Designing a minibinder against the intramembrane protease MrtJ

The target is the JDVT-CTERM system glutamic-type intramembrane protease MrtJ, from Gammaproteobacteria.

Target sequence: MHWLLPDGFAAGYLSDAMTLSGFLLIYPLVEEVLFRGVIQGELLRRPFFARSFSGISAANVVTSALFVLLHLMNQPLGWAVAVALPSLALGYFRERYQGVGLPILLHVLFNGTFLAAGMP

Starting binder sequence: MSKKKLSKEEKEEEKKKRKAYIKFMLSINKFILENFDYAEKILDAPQKKVKAKDELSEDDKVELGIADYLKALIFPNKKIVKKKTKKLKKML

Here is the predicted structure of the unmutated complex.
Amino acid sequence: MHWLLPDGFAAGYLSDAMTLSGFLLIYPLVEEVLFRGVIQGELLRRPFFARSFSGISAANVVTSALFVLLHLMNQPLGWAVAVALPSLALGYFRERYQGVGLPILLHVLFNGTFLAAGMP
Amino acid sequence: MSKKKLSKEEKEEEKKKRKAYIKFMLSINKFILENFDYAEKILDAPQKKVKAKDELSEDDKVELGIADYLKALIFPNKKIVKKKTKKLKKML
Repeated sequence: MHWLLPDGFAAGYLSDAMTLSGFLLIYPLVEEVLFRGVIQGELLRRPFFARSFSGISAANVVTSALFVLLHLMNQPLGWAVAVALPSLALGYFRERYQGVGLPILLHVLFNGTFLAAGMP
Repeated sequence: MSKKKLSKEEKEEEKKKRKAYIKFMLSINKFILENFDYAEKILDAPQKKVKAKDELSEDDKVELGIADYLKALIFPNKKIVKKKTKKLKKML
């Protein structure tokens, strides 16, 4: 008896769970490790990009511009531009507390609120 | 003629699968609400630091401004998540 095998309805629920987990956890983790961890971290090693005005470094600005560009590839223009300020804020906290942990937490929360608010 | 009619066993299995999915969504919303609480503690820390000081550094002012911006951006949605969570519980 293979009545326990996934049917189309069961496969739909699994696919939705994987998509939700990815958007909530995987994408914020990968994106922050890449952008705040690797890109911003590498730029900060260079004196030119470590220069800052009011706590916002050139490294943060460049990293945030690349982050916005990534979103322009897959998102409407308005959304891609709207993430510029949150990205600068995440980059600030990355430098202030010298790690990607807080940026990941805040990014997960941001995606989580967007996910929950958009659900029926 | 109705190949699409569900047997009693099929309807009960469908109900179990739907309920399991709703419970998963509730777990996600619970996780989000717990992250709201943690993020609130972190983002409130600059304001508490400012209240404890006689004078503010420029770094303190910048941190406060950014924390307040993130609070204004994120925290109004907490009520929406709570409302959606109550709706999901009713669907069980």

All structures and binding effects described here are computational predictions, and none has been measured.

Trial 1. The binder with Glu14→Ala/Ala39→Val is predicted to bind about as avidly as the starting design, our first incumbent. Both positions lie in the binder's first helix. Alanine gives up the contact Glu14 makes with target Phe9, while Val39 settles against target Leu106 and Leu109, which Ala39 only grazes. The loss and gain may cancel, or neither may matter much. Neither mutation is kept.

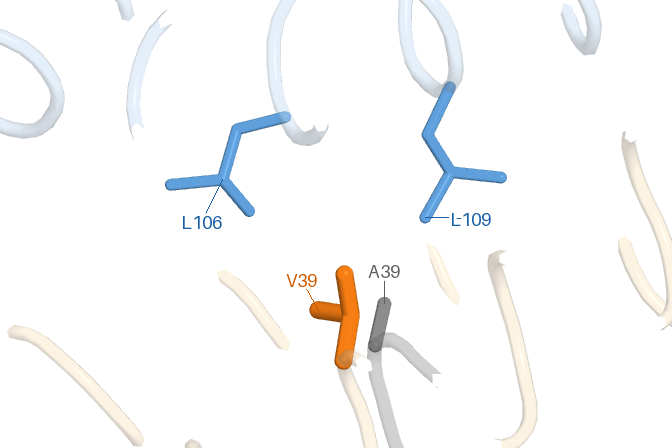
Ala39→Val beside target Leu106 and Leu109, with the old side chain in gray, the new one in orange and target residues in blue. Only one of the repeated predictions is pictured each time, with dashes for its possible hydrogen bonds; the discussion ignores those that don't recur across predictions.

Trial 2. With Ile32→Met, the binder performs like the incumbent in the predictions. Ile32, in the first helix, rests on target Gly112, and the longer methionine keeps that contact and reaches target Leu109 too. Nearby, however, the binder's Phe31 comes away from target Leu24 and Val108. The packing seems redistributed more than improved, and isoleucine stays.

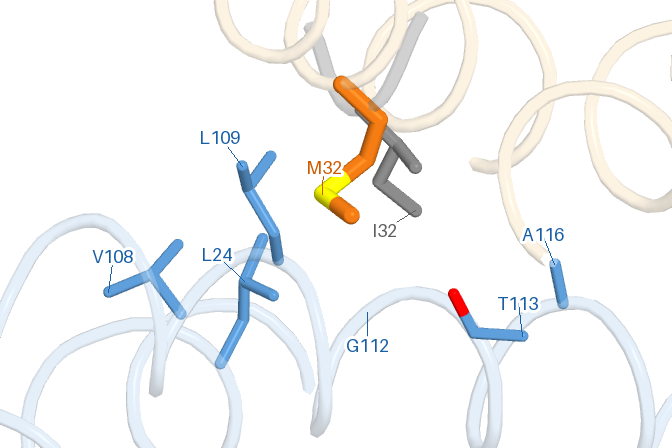
Ile32→Met with target Leu24, Val108, Leu109, Gly112, Thr113 and Ala116.

Trial 3. For the mutation Asn29→Phe, the computed verdict is essentially unchanged binding. This first-helix asparagine hardly reaches target Ala116, whereas the ring lies across target Leu115, Ala116 and Met119. That is a sensible partner for a nonpolar patch, but the binder's Phe31 again loses target Leu24 and Val108, which may offset the gain. The incumbent stands.

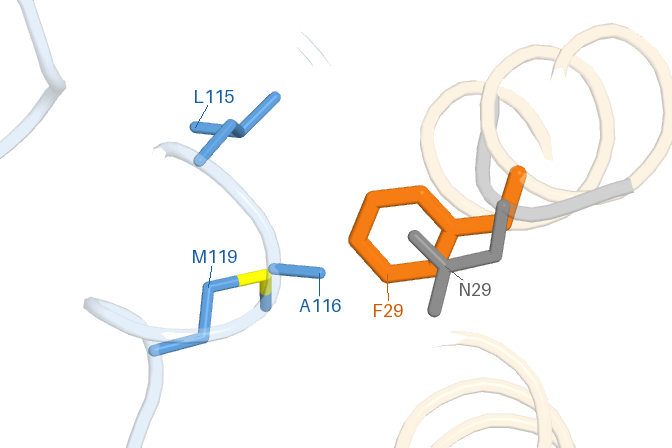
Asn29→Phe with target Leu115, Ala116 and Met119.

Trial 4. The Pro46→Leu variant is expected to gain a great deal of affinity. Proline, late in the first helix, has no lasting contact with the target, while leucine packs against target Tyr97. Other contacts shift too: the binder's Asn35 gains a hydrogen bond to the backbone of target Leu105, and its Ile42 and Leu43 leave target Leu102 and Phe93, respectively. Proline lacks the amide hydrogen a regular helix uses, so its removal may matter as much as the new contact. This variant becomes the incumbent.

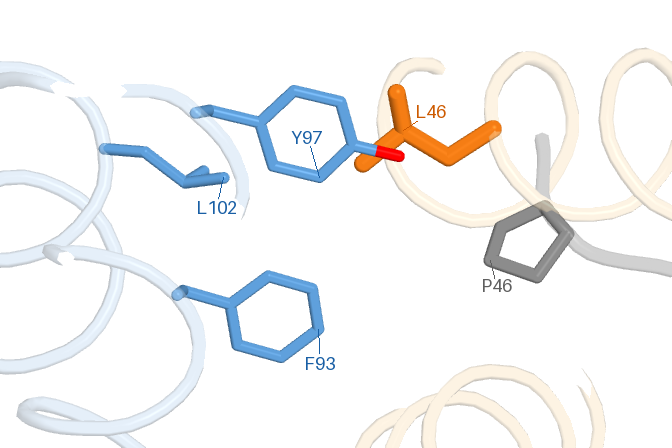
Pro46→Leu with target Phe93, Tyr97 and Leu102, the earlier binder superposed on the variant's pose.

Trial 5. Predicted affinity following Asn35→Leu turns out far lower. In the incumbent, Asn35 of the first helix hydrogen-bonds to the target backbone at Leu105 and Leu109 and packs on target Val108. Leucine is similar in size but cannot make those bonds, and the variant has no reliably placed complex to inspect. The site may prefer a compact amide despite its greasy surroundings. Asn35 is retained.

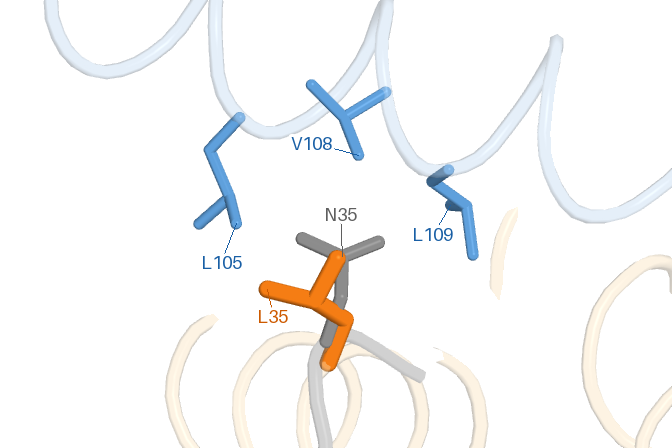
Asn35→Leu with target Leu105, Val108 and Leu109.

Trial 6. The binder with Ile74→Val should, by the calculation, bind far less avidly than the incumbent. Ile74 projects from the second helix onto target Leu109. Valine is just one carbon smaller, yet the binder can no longer be placed on the target with confidence. That lone contact hardly explains so large an effect, and the mutation is dropped.

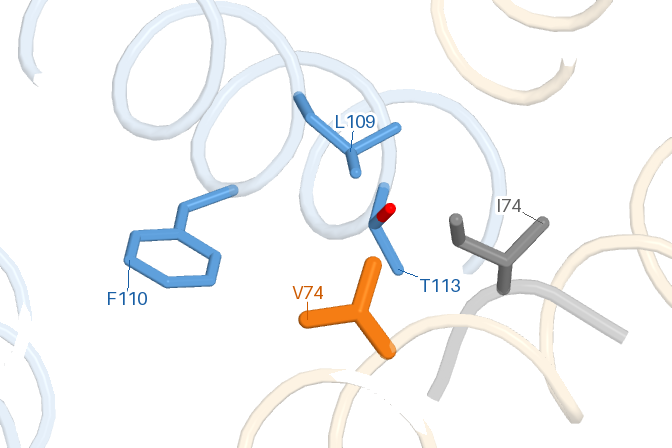
Ile74→Val with target Leu109, Phe110 and Thr113.

Trial 7. Carrying Phe36→Asn/Asp59→Arg, the binder is predicted to underperform the incumbent. Phe36, in the first helix, covers target Leu109, Gly112 and Thr113, whereas asparagine only brushes Leu109, and the binder's neighboring Asn35 loses its hydrogen bonds. In the second helix, Asp59 hydrogen-bonds to target Gly55 and Tyr92. Arginine instead packs on target Ser54 and Gly55 and brings a positive charge close to target Arg96. Lost packing and charge repulsion are both plausible costs, but this pair cannot separate them. Neither is kept.

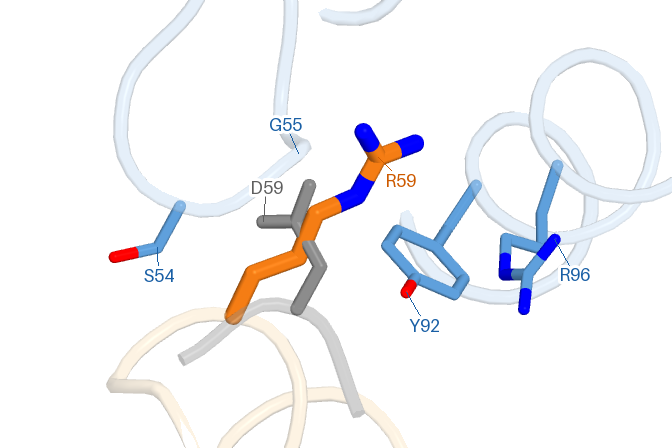
Asp59→Arg with target Ser54, Gly55, Tyr92 and Arg96.

Trial 8. For Glu63→Trp, the computed verdict is severely weakened binding. Glu63, in the second helix, forms a salt bridge with target Arg96, hydrogen-bonds to target Tyr97 and, through the backbone, to Tyr92, and also packs against target Phe93. Tryptophan removes the charge and adds a bulky ring, and no trustworthy pose emerges. Despite the aromatic neighbors, this spot appears to suit a carboxylate, so Glu63 stays.

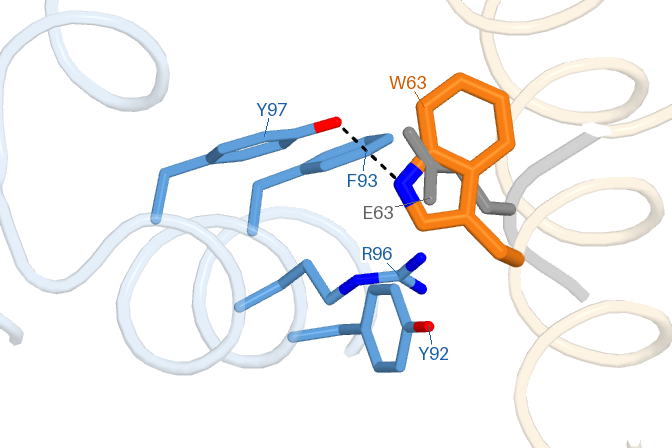
Glu63→Trp with target Tyr92, Phe93, Arg96 and Tyr97.

Trial 9. The Phe36→Ser/Tyr69→Ile variant is expected to lose much of its affinity. Serine is too small to replace the ring of Phe36 over target Leu109, Gly112 and Thr113. Tyr69, in the second helix, makes only glancing contact with target Leu85 and Phe110. Position 36 is therefore the likelier culprit, though with paired mutations and no dependable pose that remains an inference. Both are discarded.

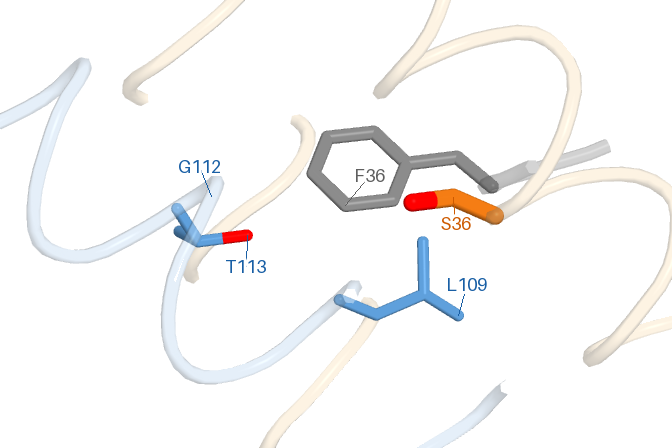
Phe36→Ser with target Leu109, Gly112 and Thr113.

Trial 10. Modelled affinity following Phe36→Ala comes out much lower. Alanine scarcely reaches target Leu109 and leaves Gly112 and Thr113 uncovered, while the binder's Ile32 and Asn35 slip off target Leu24 and Val108, respectively. Here the position is tested alone, and the result agrees with the pairs containing asparagine and serine. Glycine leaves a low spot on a helix surface, and a large ring is probably what fills this one. Phe36 stays.

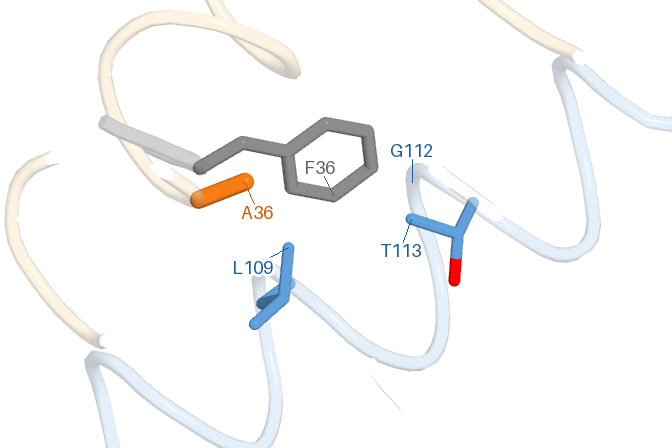
Phe36→Ala with target Leu109, Gly112 and Thr113.

Trial 11. The binder with Phe24→Tyr/Phe31→Met is predicted to bind far less avidly than the incumbent. Both rings belong to the first helix: Phe24 lies on target Ala17 and Leu20, and Phe31 on target Leu24, Leu25 and Val108. Tyrosine adds a hydroxyl at a nonpolar contact, and methionine trades a rigid, flat surface for a flexible chain. Either could be costly, and the variant's placement is too uncertain to say more. The incumbent is unchanged.

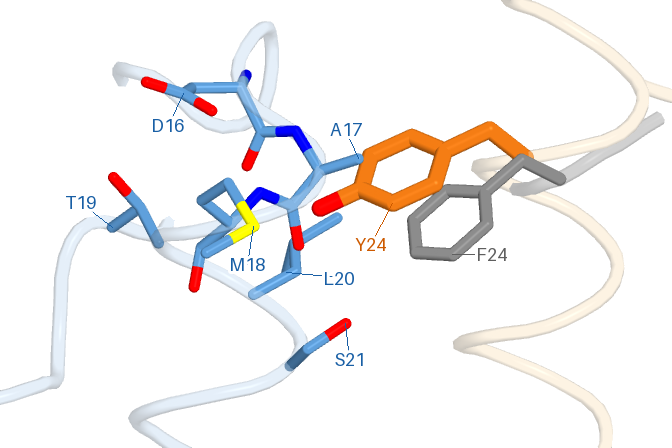
Phe24→Tyr with target residues Asp16 through Ser21, the variant superposed on the earlier design's pose.

Trial 12. With Lys84→Met, the binder falls far short of the incumbent in the predictions. Lys84, late in the second helix, hydrogen-bonds to the backbone of target Ala116 and Met119 and also packs on Met119. Methionine has much of the reach but no amino group, and it holds no stable contact. The lysine likely fastens this edge of the interface by engaging carbonyls exposed where the target's last helix ends. It is retained.

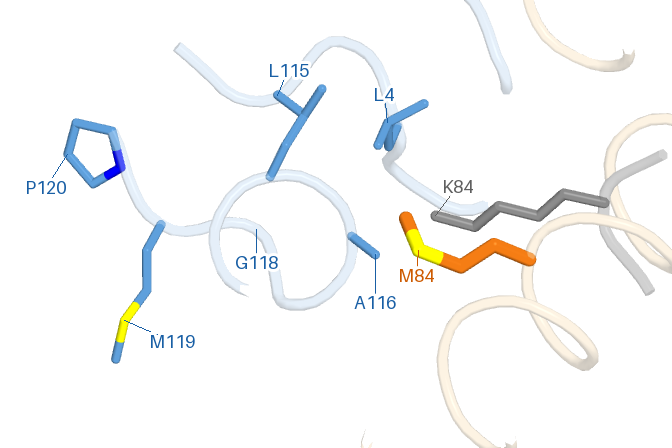
Lys84→Met with target Leu115, Ala116, Gly118, Met119 and Pro120.

Trial 13. For Ile66→Trp, the computed verdict is improved binding. Ile66, in the second helix, already packs on target Ala89, Tyr92 and Phe93. The indole keeps these and extends to target Leu85 and Leu88. The binder's Tyr69 also settles onto Leu85, although its Val62 loses target Ser54. The small Ala89 presumably leaves room among larger hydrophobic residues that isoleucine only partly fills. Trp66 joins Leu46 in the new incumbent.

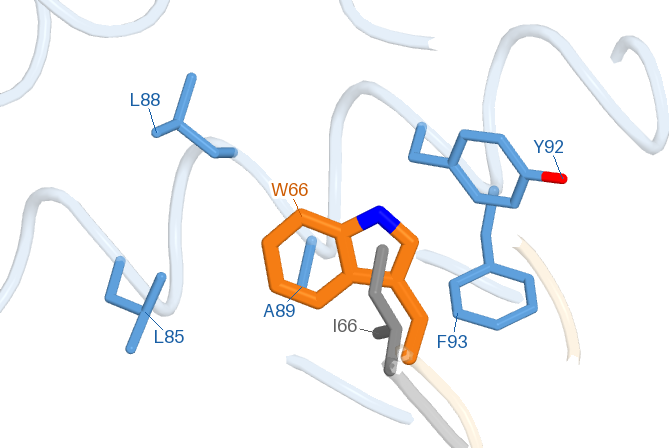
Ile66→Trp with target Leu85, Leu88, Ala89, Tyr92 and Phe93.

Trial 14. The Ile32→Thr/Leu46→Glu variant is expected to gain affinity. Thr32 keeps the contact with target Gly112 but gives up those isoleucine makes with target Leu24 and Leu115, and Glu46 packs on target Tyr97 as leucine does. Elsewhere, the binder's Tyr21 gains target Leu20, and its Met25 moves from Leu20 to target Met119 and Pro120. A reseating of the first helix may be responsible, but the contacts give no clear explanation and neither mutation can be credited alone. Both are carried forward.

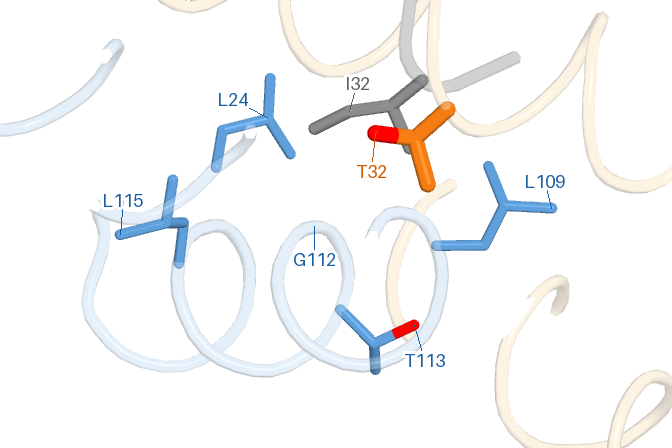
Ile32→Thr with target Leu24, Leu109, Gly112, Thr113 and Leu115.

Trial 15. Predicted affinity following Glu46→Met/Ile74→Thr turns out about the same. Met46 adds target Phe93 and Leu102 to the Tyr97 contact. Ile74 by now only skims target Leu106, and threonine makes no persistent contact. Given the result with valine in trial 6, either position 74 matters less in this background or Met46 masks a loss. Leucine, glutamate and methionine at position 46 all reach Tyr97, suggesting that a strongly hydrophobic residue is not required. The incumbent stays.

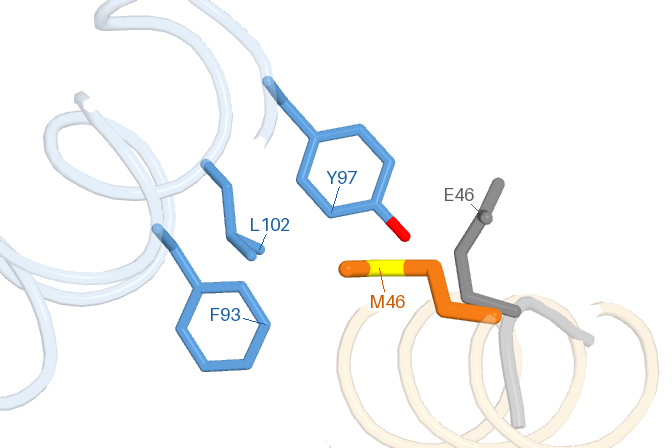
Glu46→Met with target Phe93, Tyr97 and Leu102.

Trial 16. The binder with Lys17→Glu is predicted to bind about as avidly as the incumbent. Both side chains, early in the first helix, pack on target Ala10 and Tyr13. Neither makes a salt bridge with the target, so the contact probably relies on the aliphatic stem they share, with the sign of the charge mattering little. Lys17 remains.

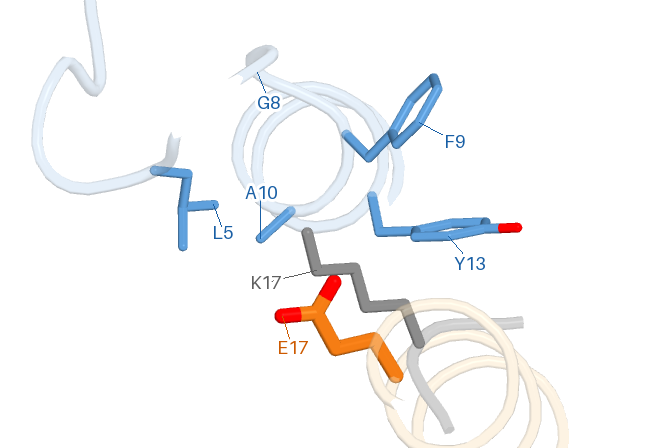
Lys17→Glu with target Phe9, Ala10 and Tyr13.

Trial 17. With Phe31→Leu, the binder badly underperforms the incumbent in the calculation. Phenylalanine bridges target Leu24 and Leu25 on one helix and Val108 on another, while leucine holds none of them steadily. The binder's Phe24 and Ile28 also lose target Leu20. Hydrophobicity alone seems insufficient, and the ring's size and shape probably help seat this stretch of helix. That also fits the pair containing Met31 in trial 11. Phe31 is kept.

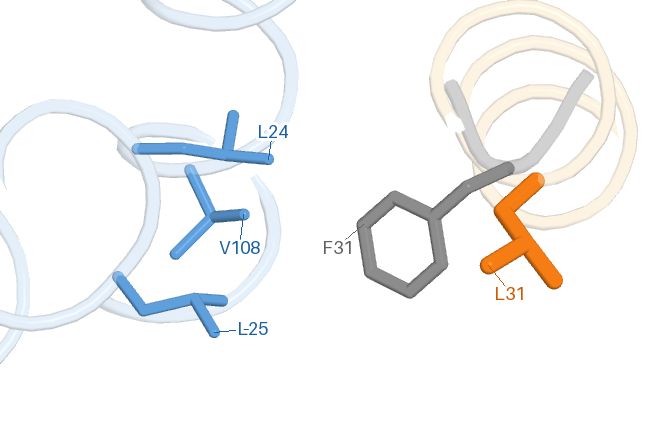
Phe31→Leu with target Leu24, Leu25 and Val108.

Trial 18. For Tyr21→Leu, the computed verdict is little change in binding. Tyr21, in the first helix, spreads over target Phe9, Tyr13, Asp16, Ala17 and Leu20, whereas leucine only grazes Tyr13, Asp16 and Leu20. The binder's Ala20 and Phe24 move in on target Tyr13, which may compensate. A broad footprint evidently need not make a residue indispensable. The incumbent keeps its tyrosine.

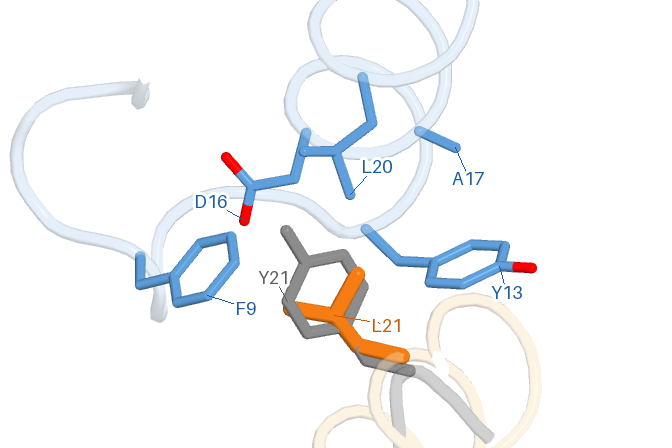
Tyr21→Leu with target Phe9, Tyr13, Asp16, Ala17 and Leu20.

Trial 19. The Asn35→Leu/Asp59→Glu variant is expected to lose a great deal of affinity. Locally it looks attractive: Leu35 adds target Leu105 and Val108 to the Leu109 contact, and Glu59 trades a backbone hydrogen bond with target Tyr92 for a salt bridge with target Arg96. However, the binder's Phe31 loses target Val108 and its Phe36 loses target Phe110. Trial 5 makes Leu35 the main suspect, though Glu59 is not cleared. Asn35 shows no hydrogen bonds to the target in this incumbent, so losing them cannot explain both results, and leucine may instead disturb the seating of the nearby rings. Neither mutation is kept.

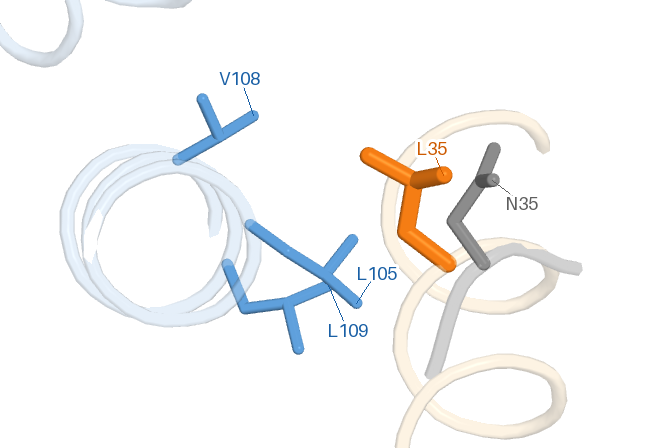
Asn35→Leu with target Leu105, Val108 and Leu109.

The best design is the incumbent from trial 14, which differs from the start by Ile32→Thr/Pro46→Glu/Ile66→Trp. It is predicted to bind far better than the starting design, with a confidently modelled interface.

Final binder sequence: MSKKKLSKEEKEEEKKKRKAYIKFMLSINKFTLENFDYAEKILDAEQKKVKAKDELSEDDKVELGWADYLKALIFPNKKIVKKKTKKLKKML

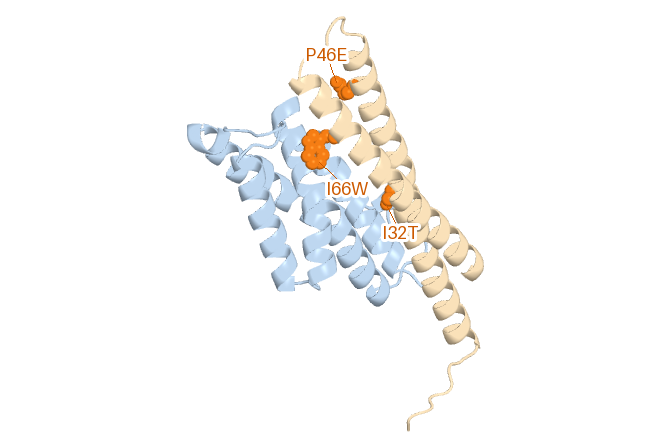
The whole final complex, with the target in pale blue, the binder in pale orange and the side chains that differ from the start as orange spheres.

The predictions favor a binder whose two helices lay large rings on the target's hydrophobic surface. They call for phenylalanine at binder position 31, across target Leu24, Leu25 and Val108, and at position 36, against target Leu109 and its neighbors. At position 66 they prefer tryptophan, covering the target from Leu85 to Phe93. Position 46 does best with a helix-compatible residue long enough to reach target Tyr97, and it need not be hydrophobic.

Among the binder's polar residues, the predictions favor Glu63 paired with target Arg96 and Tyr97, Lys84 bonded to the backbone at the end of the target's last helix, and asparagine over leucine at position 35. Binder positions 17, 21, 29 and 32 appear more forgiving. The binder's Phe24 and Ile74 are safest left alone, though the evidence is confounded for the former and mixed for the latter.

The changes to avoid, on these predictions, are shrinking the rings at binder positions 31 and 36, replacing those polar residues with hydrophobic ones, leaving proline at position 46 and, less certainly, adding positive charge near target Arg96. Extra contacts at one position are no guarantee of a predicted gain, particularly when the binder's Phe31 or Phe36 loses its packing in exchange.